Editing a nanobody against tubulin-specific chaperone A

The target was tubulin-specific chaperone A, possibly a single domain of it, from a fish of the group Percomorphaceae. The site was mostly helical, formed by a stretch near the N terminus, the loop leading into it and a helical segment farther along the chain.

Target sequence: MREAVHSGLCLSLPLTTIRLLPVVERRLAKEESTYKTEAKEQEEKIERMKAEAGDEYVIKKQMEVLQESKMMIHDSHRRLVTAHSALVQILETEEDLNESEEYKEAKNILDSLKSVM

Starting nanobody sequence: QVQLQESGGGLVQPGGSLRLSCAASGLISRIDFMGWFRQAPGKEREFVAMIASEEDITDYADSVKGRFTISRDNGKNTVYLQMDSLKPEDTAVYYCAAGLYLGDSISSESAYFSWGQGTQVTVSS

In silico complex, binder last:
């Protein structure tokens, strides 16, 4: 079994992926939060324009921008869930790497994300 | 919509060095990692190296470890491949690629959604 996995590329790739996924997760979480804030600010802007009897065409264009921000929230969230699930799976599958600093750091990040999620 | 342009290829003698550059433009904020691949005549395109967009997380094909170094210039959206101790076997068209983690291995072509046109590297005595 272990002799069949003696390729150096196979061994380095799990550690590299374990290091990469927390960085990807952190970026996607920040991206999702940024889009949520932008969408909320855009909603408030649109409500002010309606209250001030703003140009109906301009309001319609602003609503299209809002919809794009909402789509990006969903996209960022889907990608975050994918990266999170992949990290959980690789840490379970590569348990023989559990003494490496990369594994320990990824596990700590994963645990902190579960407490927020 | 990410556009990639390689440069720096050329002809060198065995033992020589070259530095490839890959300039990225467009929606670069959505890239998780960048990679270099190469394709020798009559062979399939193969993974060479990758670097994460936000940290110095790198990996290399076994055939180039210790000889090639991937790096980036954060301010210029440029990735570099420093190639030292070049061998005739390194002769290939080198492609820069931009990728997203969607479940595929970082060494697989399927992880990369945008590719440059390639730059020729020839190592010949």
């Amino acid at each position: 079994m272990r002799e069949a996995v003696h390729s150096g590329l196979c061994l380095s790739l799990p550690l590299t992926t374990i290091r990469l996924l927390p960085v990807v997760e952190r970026r996607l979480a920040k991206e999702e939060s940024t889009y949520k804030t932008e969408a909320k600010e855009q909603e408030e802007k649109i409500e002010r324009m309606k209250a001030e009897a703003g140009d109906e065409y301009v309001i319609k264009k602003q609503m299209e921008v809002l919809q794009e921000s909402k789509m990006m929230i969903h996209d960022s969230h889907r990608r975050l869930v994918t990266a999170h699930s992949a990290l959980v799976q690789i840490l379970e599958t590569e348990e023989d790497l559990n003494e490496s600093e990369e594994y320990k750091e990824a596990k700590n990040i994963l645990d902190s994300l579960k407490s927020v999620m | 919509q990410v556009q990639l342009q390689e440069s720096g290829g050329g002809l060198v003698q065995p033992g020589g060095s070259l530095r490839l550059s890959c300039a990225a433009s467009g929606l670069i904020s959505r890239i998780d990692f960048m990679g270099w691949f190469r394709q020798a005549p009559g062979k399939e395109r193969e993974f060479v190296a990758m670097i994460a967009s936000e940290e110095d997380i790198t990996d290399y094909a076994d055939s180039v470890k210790g000889r090639f170094t991937i790096s980036r210039d954060n301010g210029k959206n440029t990735v570099y491949l420093q190639m030292d101790s070049l061998k005739p076997e390194d002769t290939a068209v080198y492609y820069c690629a931009a990728g997203l983690y969607l479940g595929d291995s970082i060494s697989s072509e399927s992880a990369y959604f945008s590719w440059g046109q390639g730059t020729q590297v020839t190592v010949s005595s």

Binding was never measured, and all the structures and outcomes described here are computed predictions. Residues are numbered sequentially along each chain, without an antibody numbering scheme.

In the starting model, the nanobody's CDR1 reached target L20, V24, R27, D75 and R79. CDR2 ran along the target from S12 to R27, and CDR3 touched both helical segments. Each candidate was made from the best design so far, called the reference, and compared with it.

The first candidate carried D59L in CDR2, where the aspartate had hydrogen-bonded to target S12 and T16 and rested against T16. In the prediction, the D59L variant looked like a better binder than the starting design. The leucine lay against target L9, S12, L13 and T16, while binder R30 gained a salt bridge to target E31. Nonpolar contact beside the target's leucines was probably worth more than the hydrogen bonds of a carboxylate, which is costly to pull out of water. This became the reference.

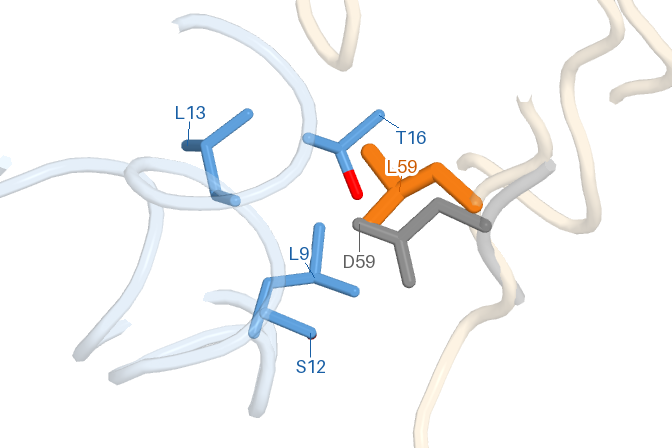
D59L beside target L9, S12, L13 and T16, with the old side chain in gray, the new one in orange and target residues in blue. Only one of the repeated predictions is pictured each time, with dashes for its possible hydrogen bonds; the text goes by what most predictions agree on, which may be fewer bonds.

Next came I57T, at a CDR2 isoleucine that leaned on target R19. Our model suggested that I57T hindered recognition of the target, and it was dropped. The threonine touched target T16 and R19 and hydrogen-bonded to the arginine, but the framework lost its contacts with target G8 and L9. The new hydrogen bond apparently did not repay the loss of hydrophobic surface.

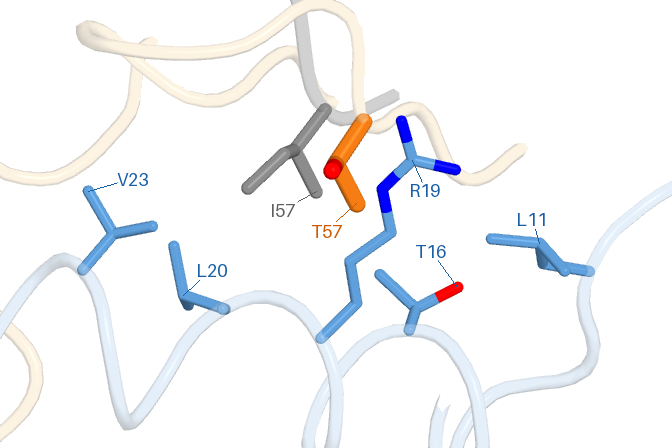
I57T with target L11, T16, R19, L20 and V23.

M50T and L59V were made together in CDR2. The methionine had only grazed target T16, whereas the leucine met target L9, S12, L13 and T16. Following these edits, the complex was predicted to be far less stable, so the reference stood. The nanobody could not be placed reliably, leaving no contacts to interpret. Shorter, beta-branched side chains may have left gaps in the packing, but either edit could have been responsible.

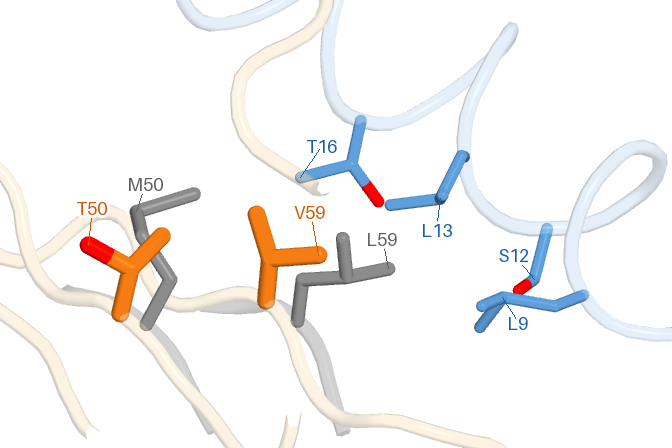
L59V and M50T with target L9, S12, L13 and T16.

S107W replaced a CDR3 serine that brushed target S7, L9 and L13. The variant's predicted affinity probably sank below that of the reference, and the serine stayed. The tryptophan did settle against target L9 and L13, but binder L59 lost target S12 and binder I106 lost target T16. The large ring may have made room for itself at its neighbours' expense.

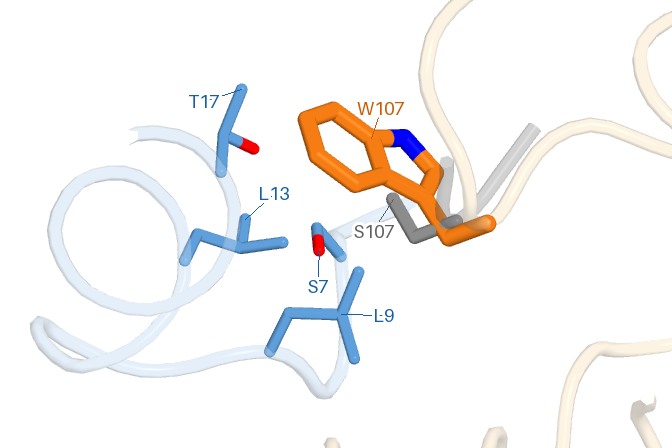
S107W with target S7, L9, L13 and T17.

Another candidate combined Y101F and L102Q in CDR3. The tyrosine had sat on target L21, A83 and A86, and the leucine on target R79. Think of the pair as neutral for predicted binding; it was not carried forward. The phenylalanine kept the tyrosine's partners, suggesting that this nonpolar patch had no need of the hydroxyl. The glutamine left R79 and only skimmed target T82. Both edits may have been harmless, or their effects may have cancelled.

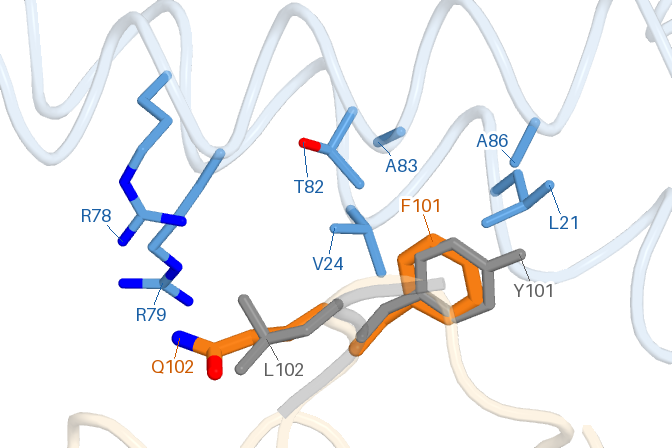
Y101F and L102Q with target residues including L21, R79, T82, A83 and A86.

D56Q removed the charge from a CDR2 aspartate that scarcely reached target R19. The modelled variant looked like neither a better nor a worse binder than the reference, which was retained. The new residue hydrogen-bonded to R19 through the backbone, as binder I31 now did to target R27. The charge at this peripheral position seemed to matter little.

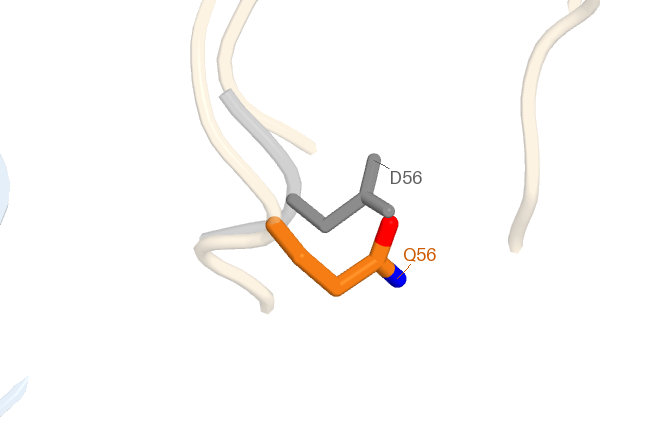
D56Q, with no target residue near enough to be drawn.

I57H put an imidazole in place of the CDR2 isoleucine lying against target R19. Our model suggested that this severely hindered recognition, and the edit was discarded. No dependable pose emerged, so the reason is an inference: a broad, polar ring probably fitted poorly where a compact aliphatic group had been, in keeping with the threonine result.

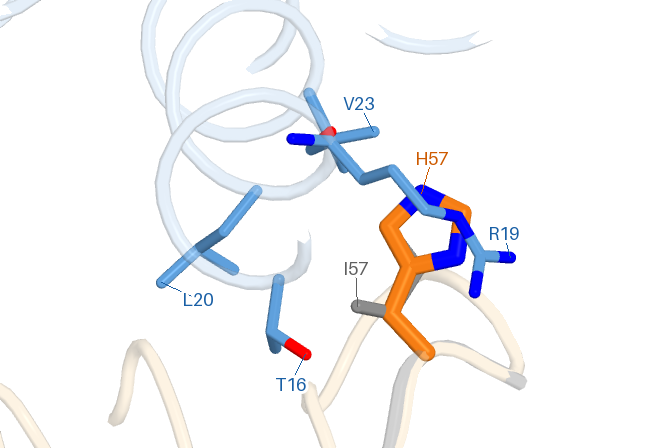
I57H laid onto the earlier design's pose, with target T16, R19, L20 and V23.

A52S in CDR2 was then paired with Y101F in CDR3. The alanine had made glancing contact with target L20, and the tyrosine covered target L21, A83 and A86. Following these edits, the modelled complex was more stable, and this candidate, still carrying D59L, became the reference. Both new residues kept the old contacts, so these did not explain the gain. Elsewhere, binder E55 formed a salt bridge with target R19, binder I57 reached target L20 and binder K65 met target C10. Binder R30 also moved clear of the like charge on target R27, although some contact with target L9 and T16 was lost. A subtle resettling may have helped, but neither edit can take the credit alone.

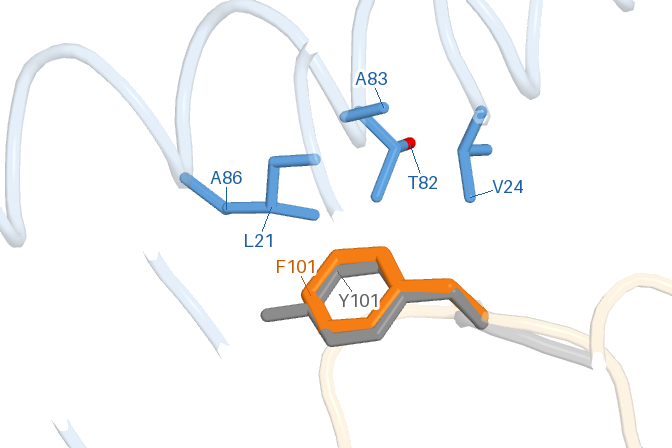
Y101F with target L21, V24, T82, A83 and A86.

In CDR1, I31F came with D32T. The isoleucine had been at the fringe of target R27, while the aspartate lay on target V24 and formed salt bridges with target R27 and R79. The variant's computed affinity probably sank far below that of the reference, and it was set aside. There was no trustworthy pose to inspect. Removing the acid between the target's arginines was a likely cause, though the added bulk at binder position 31 could also have contributed.

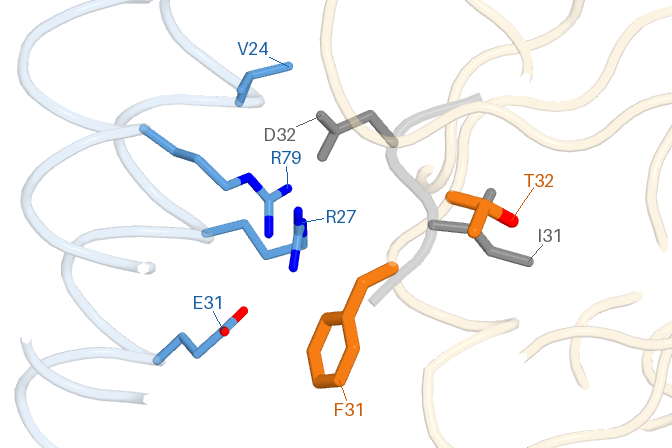
I31F and D32T laid onto the earlier design's pose, with target V24, R27, E31 and R79.

I57V trimmed a carbon from the CDR2 isoleucine, which by now touched target R19, L20 and V23. Think of I57V as a neutral edit for predicted binding; the reference kept its isoleucine. The valine held on to R19 and L20 but no longer reached V23. Valine has nearly the shape of threonine, so their different outcomes suggested that nonpolar character mattered here, although they were tried on different references.

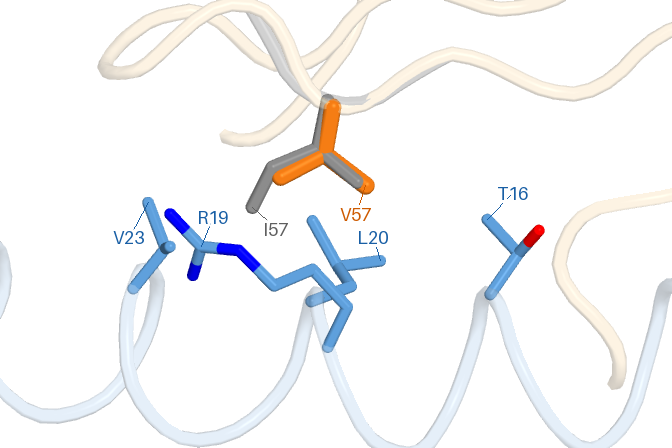
I57V, with the old binder laid onto the new pose, beside target T16, R19, L20 and V23.

The next candidate joined L59F in CDR2 to F101E in CDR3. The leucine had rested on target L13 and T16, and the phenylalanine on target L21, A83 and A86. As modelled, this looked like a worse binder than the reference and was not kept. Binder F59 preserved the leucine's contacts and added target S12, whereas binder E101 left the nonpolar patch for a salt bridge with target R78. Binder L102 moved from target R79 to L20 and L21. Losing the ring at 101 seemed the likelier cause, but the edits were not separated.

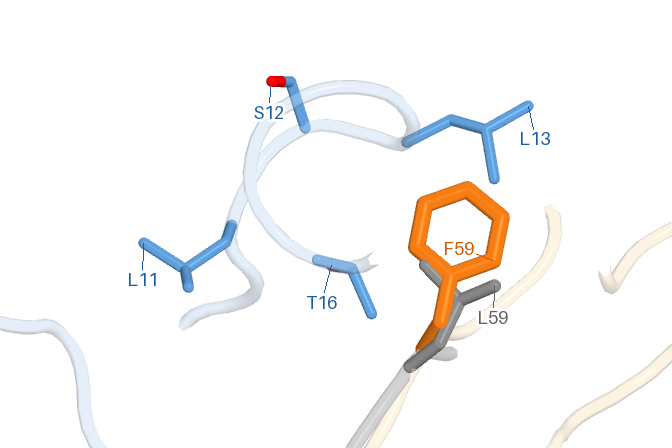
L59F with target L11, S12, L13 and T16.

L100M and F101D changed adjacent CDR3 residues, the leucine lying along target R79 and the phenylalanine on target L21, A83 and A86. Our model suggested that the pair hindered recognition, so the reference was unchanged. The pose shifted, and the methionine only brushed target R27 and R79. Binder D101 formed salt bridges with those arginines, but binder D32 lost its bridge to R79 and binder R30 its bridge to target D75. The new acid may have competed with existing pairings while giving up the ring's hydrophobic contact, though the methionine's share was unknown.

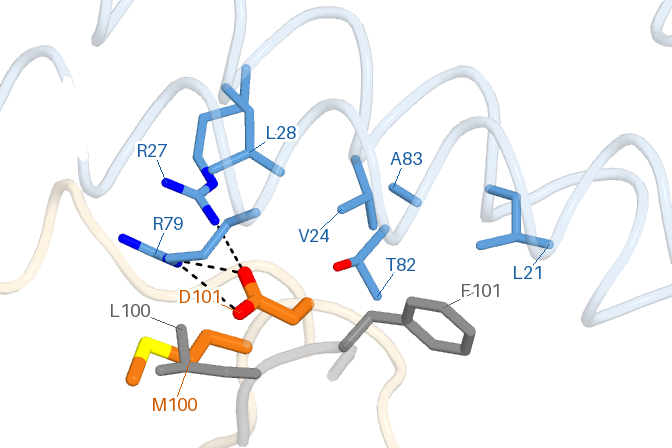
F101D and L100M with target residues including L21, R27, R79 and A83.

L100Q altered the same leucine beside target R79, this time alone. Following L100Q, the complex was predicted to be about equally stable, and the edit was not adopted. The glutamine still lay against R79, with some contacts rearranged around CDR2 and the framework. Its methylene groups could presumably do the leucine's job alongside the arginine.

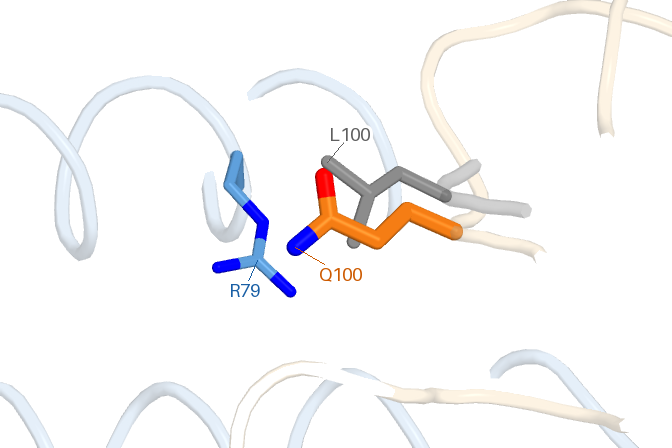
L100Q with target R79.

R30L replaced a CDR1 arginine that formed salt bridges with target E31 and D75 and touched target M72, while sitting near the positive charge of target R79. The variant's expected affinity probably fell below that of the reference, and the arginine stayed. The leucine found no lasting contact with the target. The salt bridges and the arginine's reach appeared to outweigh any repulsion from R79.

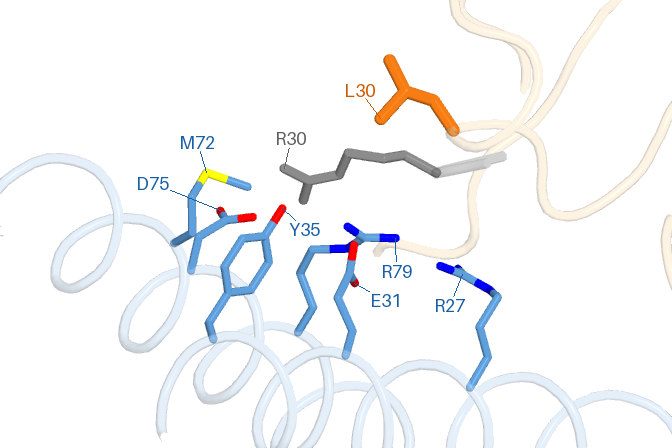
R30L with target residues including E31, M72, D75 and R79.

L102W and S105L were combined in CDR3, where the leucine had leaned on target R79 and the serine had just reached target L13. Think of this pair as a downgrade to predicted binding; it was not kept. The tryptophan remained on R79 and the new leucine made fuller contact with L13, so the contacts did not explain the loss. Extra bulk at either position may have strained the loop.

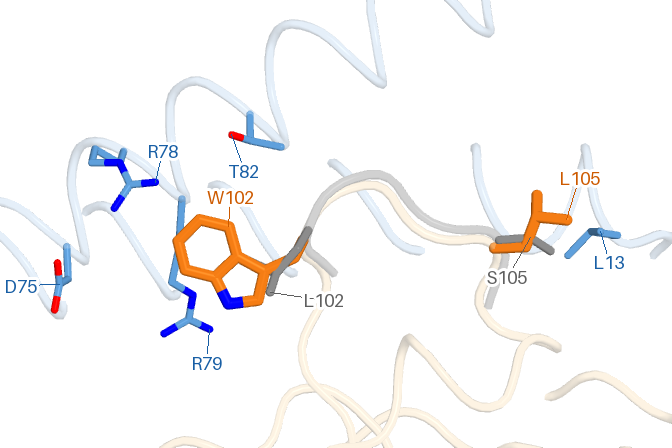
L102W and S105L with target L13, D75, R78, R79 and T82.

The best design overall carried A52S, D59L and Y101F. It was predicted to bind better than the starting nanobody, with moderate confidence in the modelled interface.

Final nanobody sequence: QVQLQESGGGLVQPGGSLRLSCAASGLISRIDFMGWFRQAPGKEREFVAMISSEEDITLYADSVKGRFTISRDNGKNTVYLQMDSLKPEDTAVYYCAAGLFLGDSISSESAYFSWGQGTQVTVSS

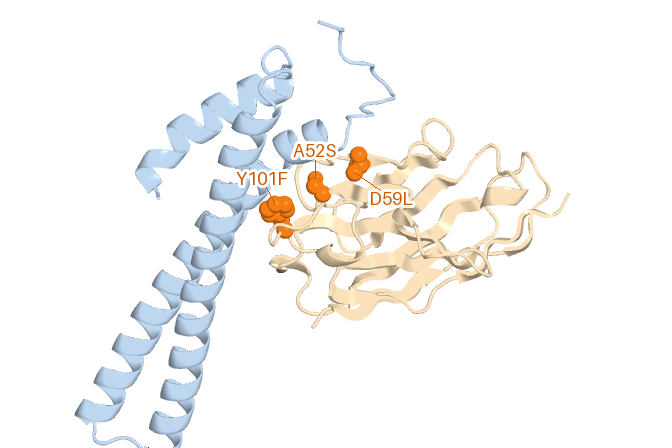
The whole final complex, with the target in pale blue, the binder in pale orange and the side chains changed by A52S, D59L and Y101F as orange spheres.

Taken together, the predictions favored a binder with complementary charges in CDR1 and moderately sized hydrophobic groups in CDR2 and CDR3. The charged part of the interface rested on binder R30, facing target E31 and D75, and probably on binder D32, between target R27 and R79, with CDR2's E55 paired to target R19 and R26. For the nonpolar part, they favored leucine at binder position 59 against target L13 and T16, isoleucine or valine at 57 against target R19 and L20, and an aromatic ring at 101 over target L21, A83 and A86, best as phenylalanine together with serine at 52. Binder positions 56 and 100 tolerated glutamine. The predictions argued against polar residues at 57, leucine at 30 and tryptophan at 107. From paired edits only, they also argued against an acid at 101, smaller residues at 50 and 59, a ring at 31 with loss of the acid at 32, and added bulk at 102 and 105.